The target was a stress-response A/B barrel domain-containing protein from Mesangiospermae.

Target sequence: MEEAKGVVKHIFVAKFKDGTTPNQIDHLIREMANLVNLIEPLKSFHWGKDVSAENKNQGFTHVLESTFESMEGVAEYIAHPAHVEYAKALLPHVEKYMVIDYKPTTLNFGLEG

Starting minibinder sequence: DKKFKKFVKELSKMQKNAIKVKKEAKKKGYSKKDLYDYFDKEMAYLRKKSKTLSKKDRIIASLLLLEAGRVIYLLIEDQ

Predicted starting complex, target first:
Amino acid sequence: MEEAKGVVKHIFVAKFKDGTTPNQIDHLIREMANLVNLIEPLKSFHWGKDVSAENKNQGFTHVLESTFESMEGVAEYIAHPAHVEYAKALLPHVEKYMVIDYKPTTLNFGLEG
Amino acid sequence: DKKFKKFVKELSKMQKNAIKVKKEAKKKGYSKKDLYDYFDKEMAYLRKKSKTLSKKDRIIASLLLLEAGRVIYLLIEDQ
């Protein structure tokens, strides 16, 4: 098994409050994507809606995936003014959330040929 | 808000200290338990301080604290 050196995935899983419209959610996601342009250590952002069986998603509906090249980068991101302002815009619309941070691991099957 | 800005600055200092302590732990052989015990106290302090913030600011502080705790966890486990 091989771990990607330094890379950290920051996963924010959310359920939005019932009164939050699709347009509001779209705006919040676009503002999150724009943080890639504003926060140097935030290297990429991807997102998606849950497509799993309903009773196994614990009610969560959206996944926001951020990629950093170091834990130092994540630390800088958390306290960055742009992230703090985004959190102020996002959290009033969030019913519940979960955060998972991990370092990706890759299995190297058959590549030595 | 002045209190919230101060809270964010203190949070940032804790994160910088965690990075420094991780580097020193490798050199000095600090156990993971020692590091967890130290930062549990730091997190408890900041969590208590967050309770003095406005309701709106406490919601944001809660996310920031959760994220900071995850960073500390990863720094410690990277030993």
């Amino acid at each position: 098994m091989e771990e990607a050196k330094g890379v950290v995935k920051h996963i924010f899983v959310a359920k939005f409050k019932d009164g939050t419209t699709p347009n509001q959610i779209d705006h919040l996601i676009r503002e999150m994507a724009n943080l890639v342009n504003l926060i140097e250590p935030l290297k990429s952002f991807h997102w998606g809606k849950d497509v799993s069986a309903e009773n196994k998603n614990q009610g969560f509906t959206h996944v926001l995936e951020s990629t950093f090249e170091s834990m130092e980068g994540v630390a800088e991101y958390i306290a960055h003014p742009a992230h703090v302002e985004y959190a102020k815009a996002l959290l009033p619309h969030v019913e519940k959330y979960m955060v998972i941070d991990y370092k990706p691991t890759t299995l190297n099957f058959g590549l030595e040929g | 808000d002045k209190k919230f800005k101060k809270f964010v600055k203190e949070l940032s200092k804790m994160q910088k200290n965690a990075i420094k302590v991780k580097k020193e732990a490798k050199k000095k052989g600090y156990s993971k338990k020692d590091l967890y015990d130290y930062f549990d106290k730091e997190m408890a302090y900041l969590r208590k301080k967050s309770k003095t913030l406005s309701k709106k600011d406490r919601i944001i502080a809660s996310l920031l604290l959760l994220e900071a705790g995850r960073v500390i966890y990863l720094l410690i486990e990277d030993q």

All structures and effects on binding described here were predicted by a model, and none was measured in a laboratory.

## Step 1: L74R

Swapping L74R in the binder's third helix left predicted binding unchanged, so the starting design remained the incumbent, the best design so far. Like leucine, arginine lay against target Met71. It also brought a positive charge near target Lys103, at no evident net cost.

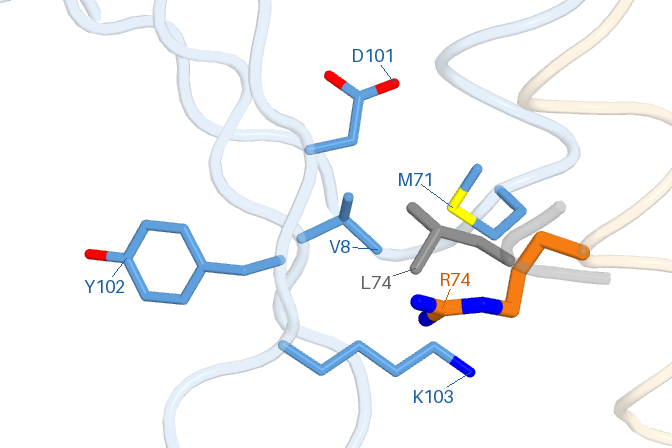
L74R, with the old side chain gray, the new one orange, and target residues including Met71 and Lys103 blue. These views use one predicted model apiece and draw its polar contacts as dashes; the discussion ignores those that don't recur across predictions.

## Step 2: Q15K

Q15K, in the first helix, was predicted to be very damaging. Binder Gln15 had rested on target Ala75, whereas the variant could not be placed reliably. A charged side chain may have suited this small nonpolar neighbor poorly.

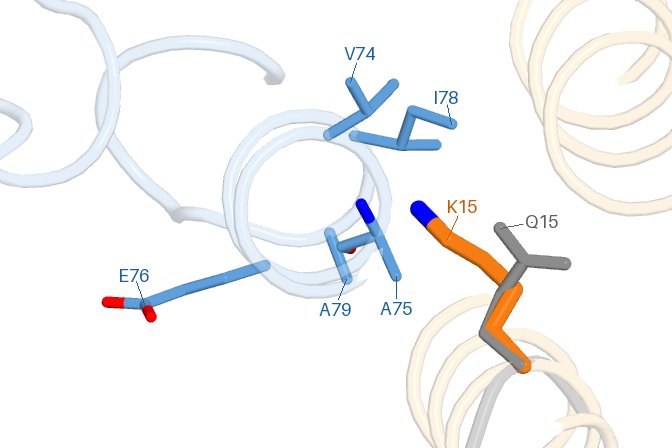
Q15K overlaid on the earlier pose, near target Ala75, Glu76 and Ala79.

## Step 3: V71D and D78T

With V71D and D78T in the third helix, the design scored far below the incumbent. Binder Val71 had covered target Met71, Val74 and Ala75, while binder Asp78 had formed a salt bridge with target Lys103. No dependable complex emerged. Burying a carboxylate, losing the ion pair, or both could have been responsible.

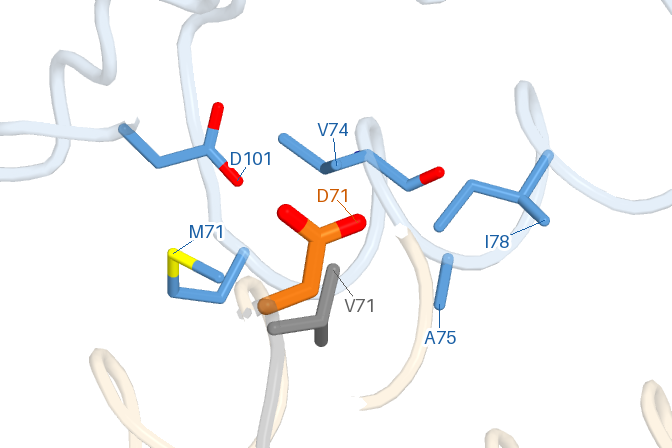
V71D overlaid on the earlier pose, beside target Met71, Val74 and Ala75.

## Step 4: I60G

I60G made the design much less likely to bind, by the model. From the third helix, Ile60 had leaned on target Lys88 and Leu91, and without it the binder's placement became uncertain. Glycine removed the nonpolar side chain and may also have loosened the helix.

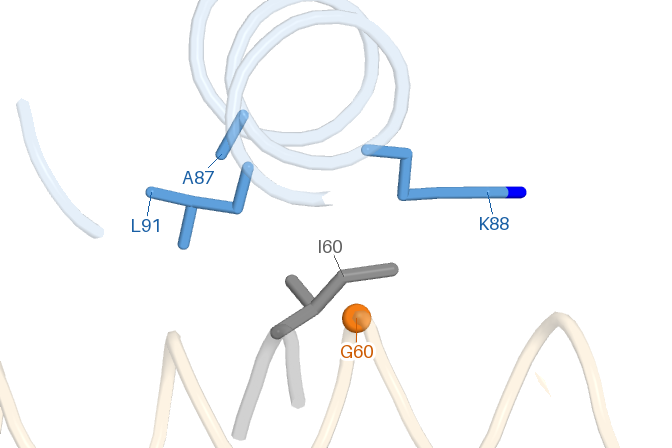
I60G opposite target Ala87, Lys88 and Leu91.

## Step 5: I19K

Predicted binding was reduced by I19K in the first helix. Isoleucine had touched target Glu72 and Ala75, while lysine reached only Glu72. The opposite charges formed no salt bridge, so lysine apparently offered little in return for the branched nonpolar surface it replaced.

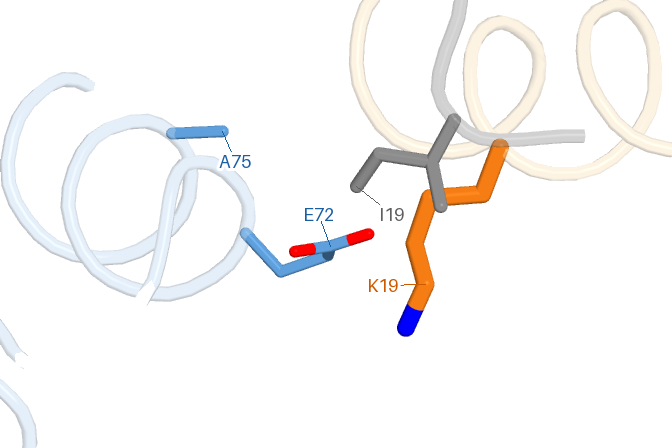
I19K beside target Glu72 and Ala75.

## Step 6: L74H

L74H was predicted to be tolerated, without displacing the incumbent. Histidine preserved the contact with target Met71 and added a hydrogen bond to target Lys103. Such a bond can bring little gain when both partners could otherwise bond to water.

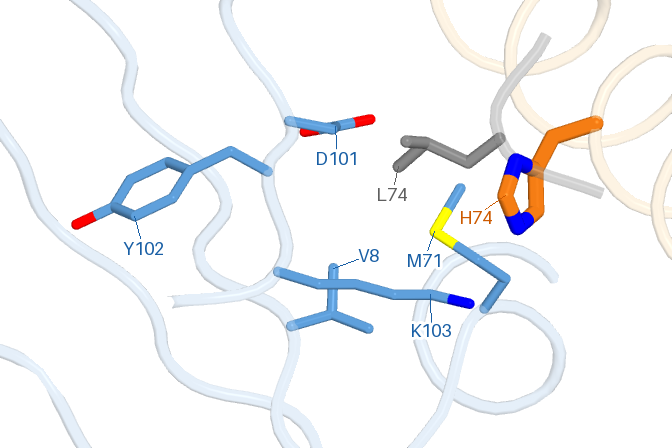
L74H near target Met71, Asp101 and Lys103.

## Step 7: E67Y and L74M

Together, the third-helix swaps E67Y and L74M sharply reduced predicted binding. Binder Glu67 had hydrogen-bonded to target His10 and touched target Ile78, and binder Leu74 had met target Met71. The variant had no trustworthy binding arrangement. Since position 74 had tolerated other residues, the bulky tyrosine was the likelier cause, though neither swap was tested alone.

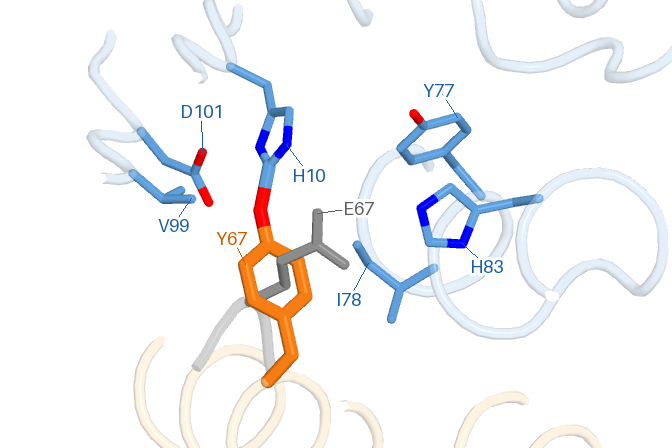
E67Y among target His10, Ile78 and His83.

## Step 8: L75R

L75R scored far below the incumbent. Near the end of the third helix, Leu75 had made a hydrophobic contact with target Met71. With arginine the model could not settle on a complex, suggesting that this site accommodated charge far less readily than neighboring binder position 74.

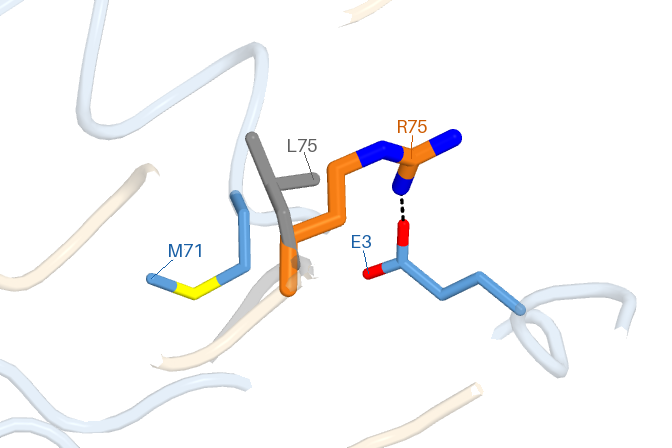
L75R with target Glu3 and Met71.

## Step 9: R70P

R70P was predicted to be advantageous and became the incumbent. Arg70, in the third helix, had only grazed target Val99 and Asp101, and proline made no lasting contact. The contacts did not explain the gain, which was unusual because proline tends to disrupt helices.

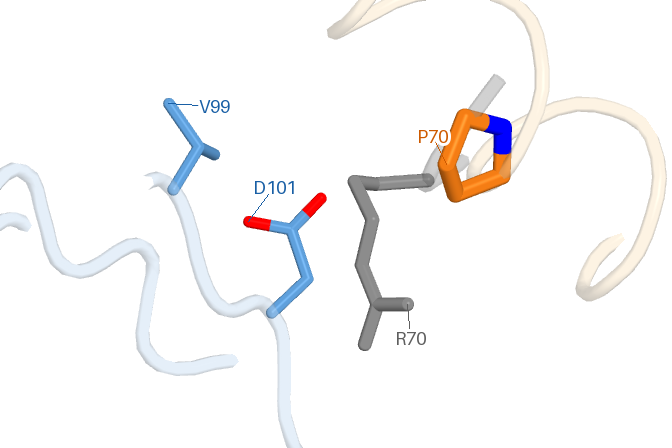
R70P near target Val99 and Asp101.

## Step 10: S12K

Adding S12K to the new incumbent left predicted binding about the same, and the swap was not kept. In the first helix, Ser12 had scarcely reached target Ala79. The longer lysine lay against it, but the fuller contact brought no evident benefit.

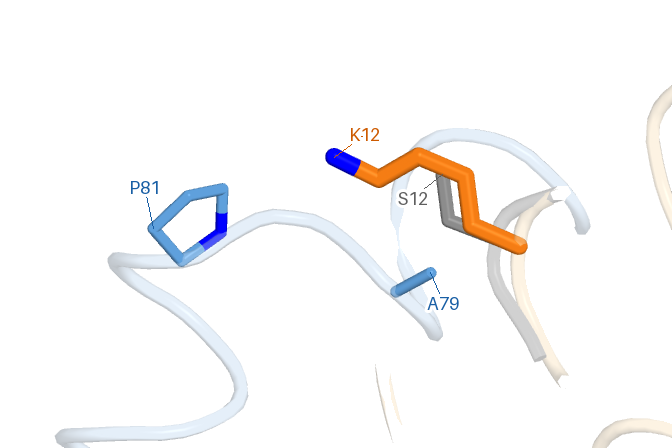
S12K beside target Ala79 and Pro81.

## Step 11: E67R

By the model, E67R made binding far less likely. Glutamate had engaged target His10 and Ile78, while the arginine variant found no convincing placement. Arginine is longer, oppositely charged and a hydrogen-bond donor, so it probably could not replace glutamate as the histidine's partner.

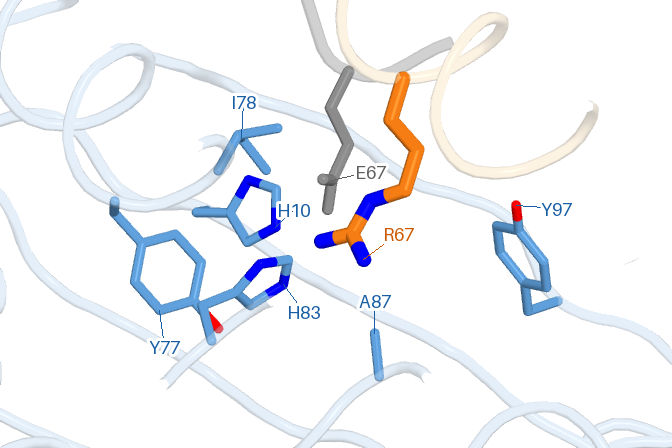
E67R among target His10, Ile78 and His83.

## Step 12: I60Q

I60Q was predicted to be severely damaging. Isoleucine had fitted against target Ala87, Lys88 and Leu91 in the incumbent, and glutamine left the complex ill-defined. As both glycine and a helix-friendly polar residue had fared badly here, the position seemed to need nonpolar bulk.

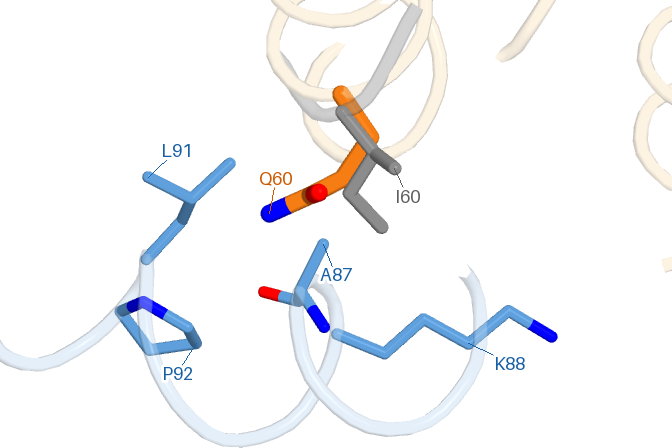
I60Q overlaid on the earlier pose, facing target Ala87, Lys88 and Leu91.

## Step 13: S12I and I19V

The first-helix pair S12I and I19V scored far below the incumbent. Binder Ile12 settled on target Ala79, and binder Leu64 gained contact with target Val84, but the shorter Val19 kept only target Glu72 and lost Ala75. That loss echoed I19K, although the effects of the two swaps could not be separated.

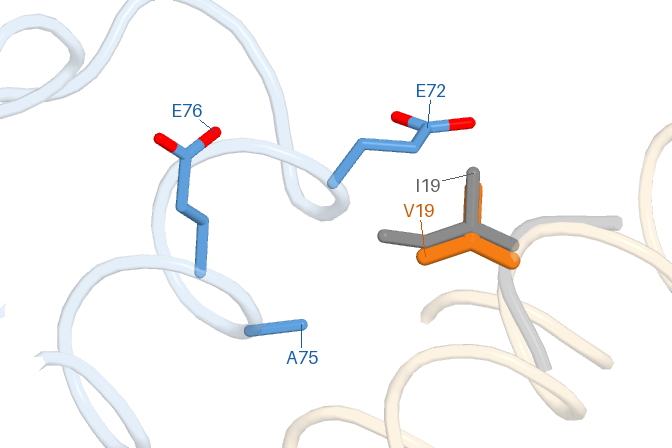
I19V near target Glu72, Ala75 and Glu76.

## Step 14: L74Q

Predicted binding was greatly improved by L74Q, which joined R70P in the incumbent. Glutamine touched target Met71 as leucine had. Elsewhere, binder Gln15 gained a hydrogen bond to the backbone of target Ala75, and binder Leu64 met target Val84. Arginine and histidine had brought no gain here, so polarity alone was an unlikely explanation. A subtle reseating of the binder may have contributed.

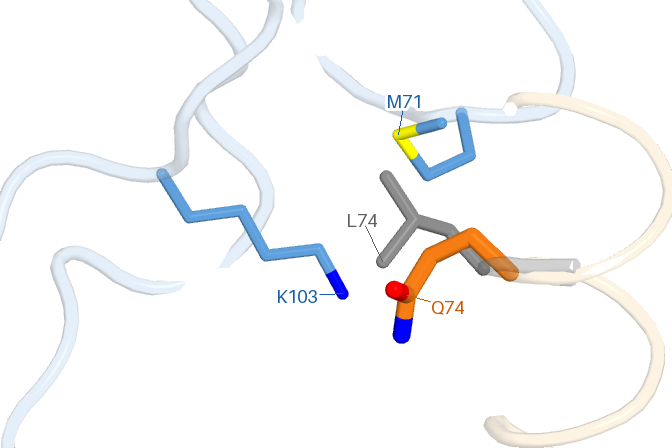
L74Q beside target Met71 and Lys103.

## Step 15: L35Q and A68L

The design with L35Q and A68L scored above the incumbent, and both swaps were carried forward. Position 35, in the second helix, had no persistent target contact before or after. In the third helix, Ala68 had just brushed target Ile78, whereas leucine nestled against both Ile78 and Ala75. Better filling of this nonpolar patch was a plausible cause, but A68L was not tested alone.

Nearby, binder Gln15 traded its backbone hydrogen bond for contact with target Glu76. Binder Ile19 and Val71 lost touch with target Ala75 and Ile78, respectively, the same residues that the new leucine covered.

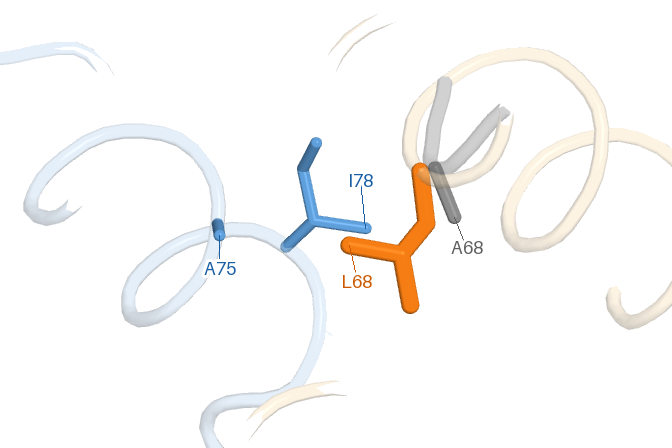
A68L opposite target Ala75 and Ile78.

## Step 16: K22Y

K22Y, in the first helix, strongly reduced predicted binding. Lysine had formed a salt bridge with target Glu72. Tyrosine touched and hydrogen-bonded to that residue, but apparently could not substitute for the charge pairing.

Distant contacts shifted too. Binder Val8 met target Pro81 and binder Asp57 paired with target Lys88, while binder Ile59 and Leu63 left target Leu91, and Leu63 also left target Tyr97.

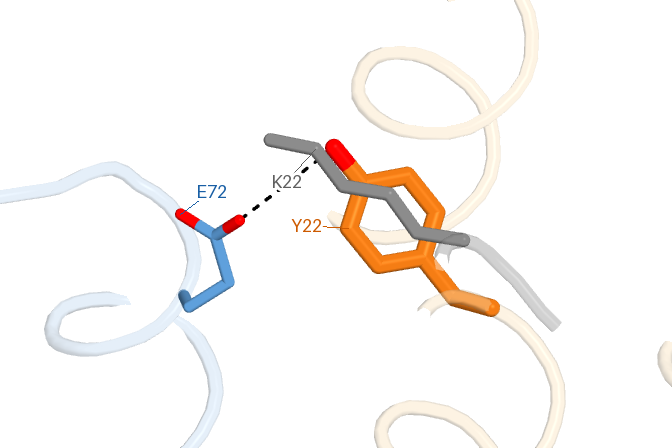
K22Y beside target Glu72.

## Step 17: L63V and L66G

L63V and L66G together were predicted to be damaging. In the third helix, Leu63 had spanned target Leu91 and Tyr97, but valine reached only Leu91. Glycine gave up Leu66's contact with target Val99. Binder Glu67 also parted from target His10, and binder Ile59 from target Leu91. The binder's Val8 and Asp57 gained the same contacts as in the previous step, seemingly too little to offset the thinner coverage of the target's strands.

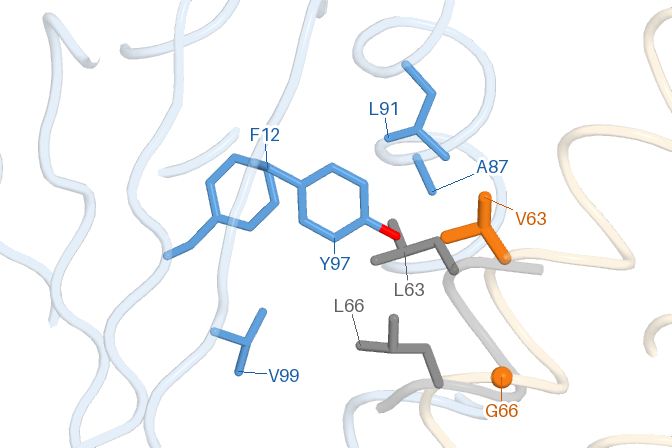
L63V and L66G facing target Leu91, Tyr97 and Val99.

## Step 18: E67R

Tried on the updated incumbent, E67R again made the design much less likely to bind, by the model. This time arginine could be placed, touching target Ile78 and hydrogen-bonding to target His83, but glutamate's contacts with target His10 and Val99 were gone. Binder Ile59, Leu63 and Leu66 also lost target Leu91, Tyr97 and Val99, respectively. Neither the new hydrogen bond nor the recurring gains at binder Val8 and Asp57 appeared to compensate.

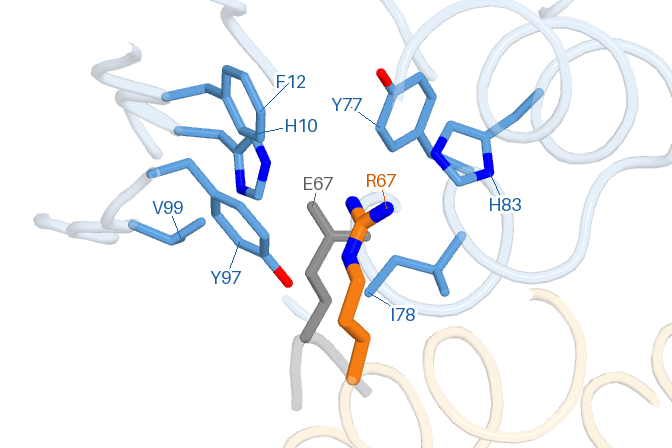
E67R with target His10, Ile78, His83 and Val99.

## Step 19: L75K

L75K scored far below the incumbent. Leucine had rested against target Met71 and Glu72, and the lysine variant yielded no reliable complex. As with arginine, a positive side chain seemed unable to replace the hydrophobic contact, even with an acidic target residue nearby.

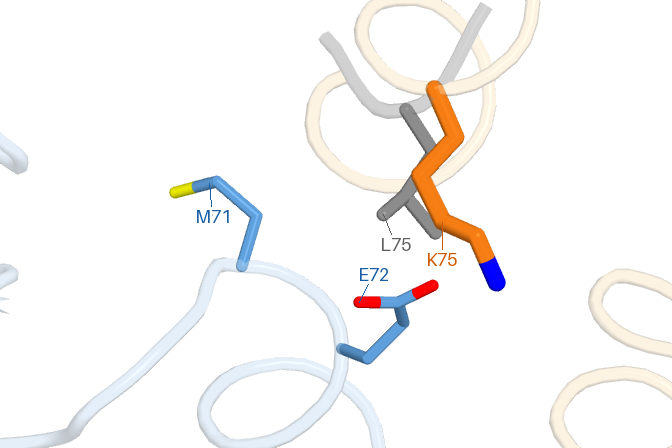
L75K near target Met71 and Glu72.

## The resulting design

The best design came from step 15. It carried L35Q, A68L, R70P and L74Q, scored far above the start, and had a confidently predicted interface.

Final sequence: DKKFKKFVKELSKMQKNAIKVKKEAKKKGYSKKDQYDYFDKEMAYLRKKSKTLSKKDRIIASLLLLELGPVIYQLIEDQ

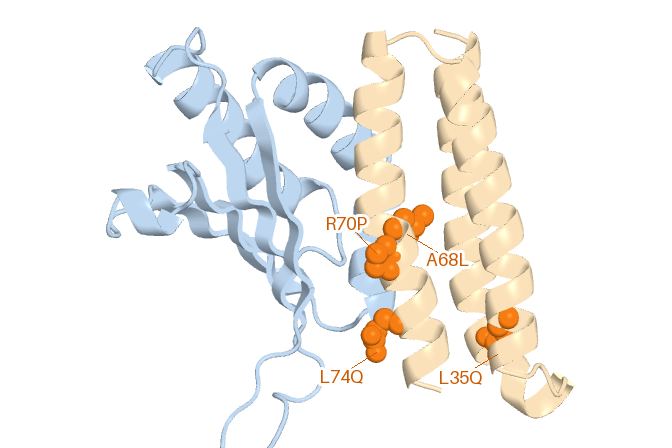
The whole final complex, with the target pale blue, the binder pale orange, and side chains that differ from the start as orange spheres.

The predictions favored a largely hydrophobic third helix on the binder, with Ile60 against target Lys88 and Leu91, and Leu75 against target Met71. Paired swaps gave less direct support for leucines at binder positions 63 and 66 over the target's strands, and for Leu68 and Val71 around target Ala75.

The favored polar residues on the binder were Glu67 bonded to target His10, Lys22 paired with target Glu72, and neutral glutamines at positions 15 and 74. Binder Asp78 retained its salt bridge to target Lys103, though its value was never isolated. Isoleucine was preferred at binder position 19, and proline outscored arginine at 70 for unexplained reasons.

The changes to avoid, by the model, were positive charge at binder positions 15, 19, 67 and 75, a tiny or polar residue at 60, tyrosine at 22, and probably an acid at 71 or smaller side chains at 63 and 66.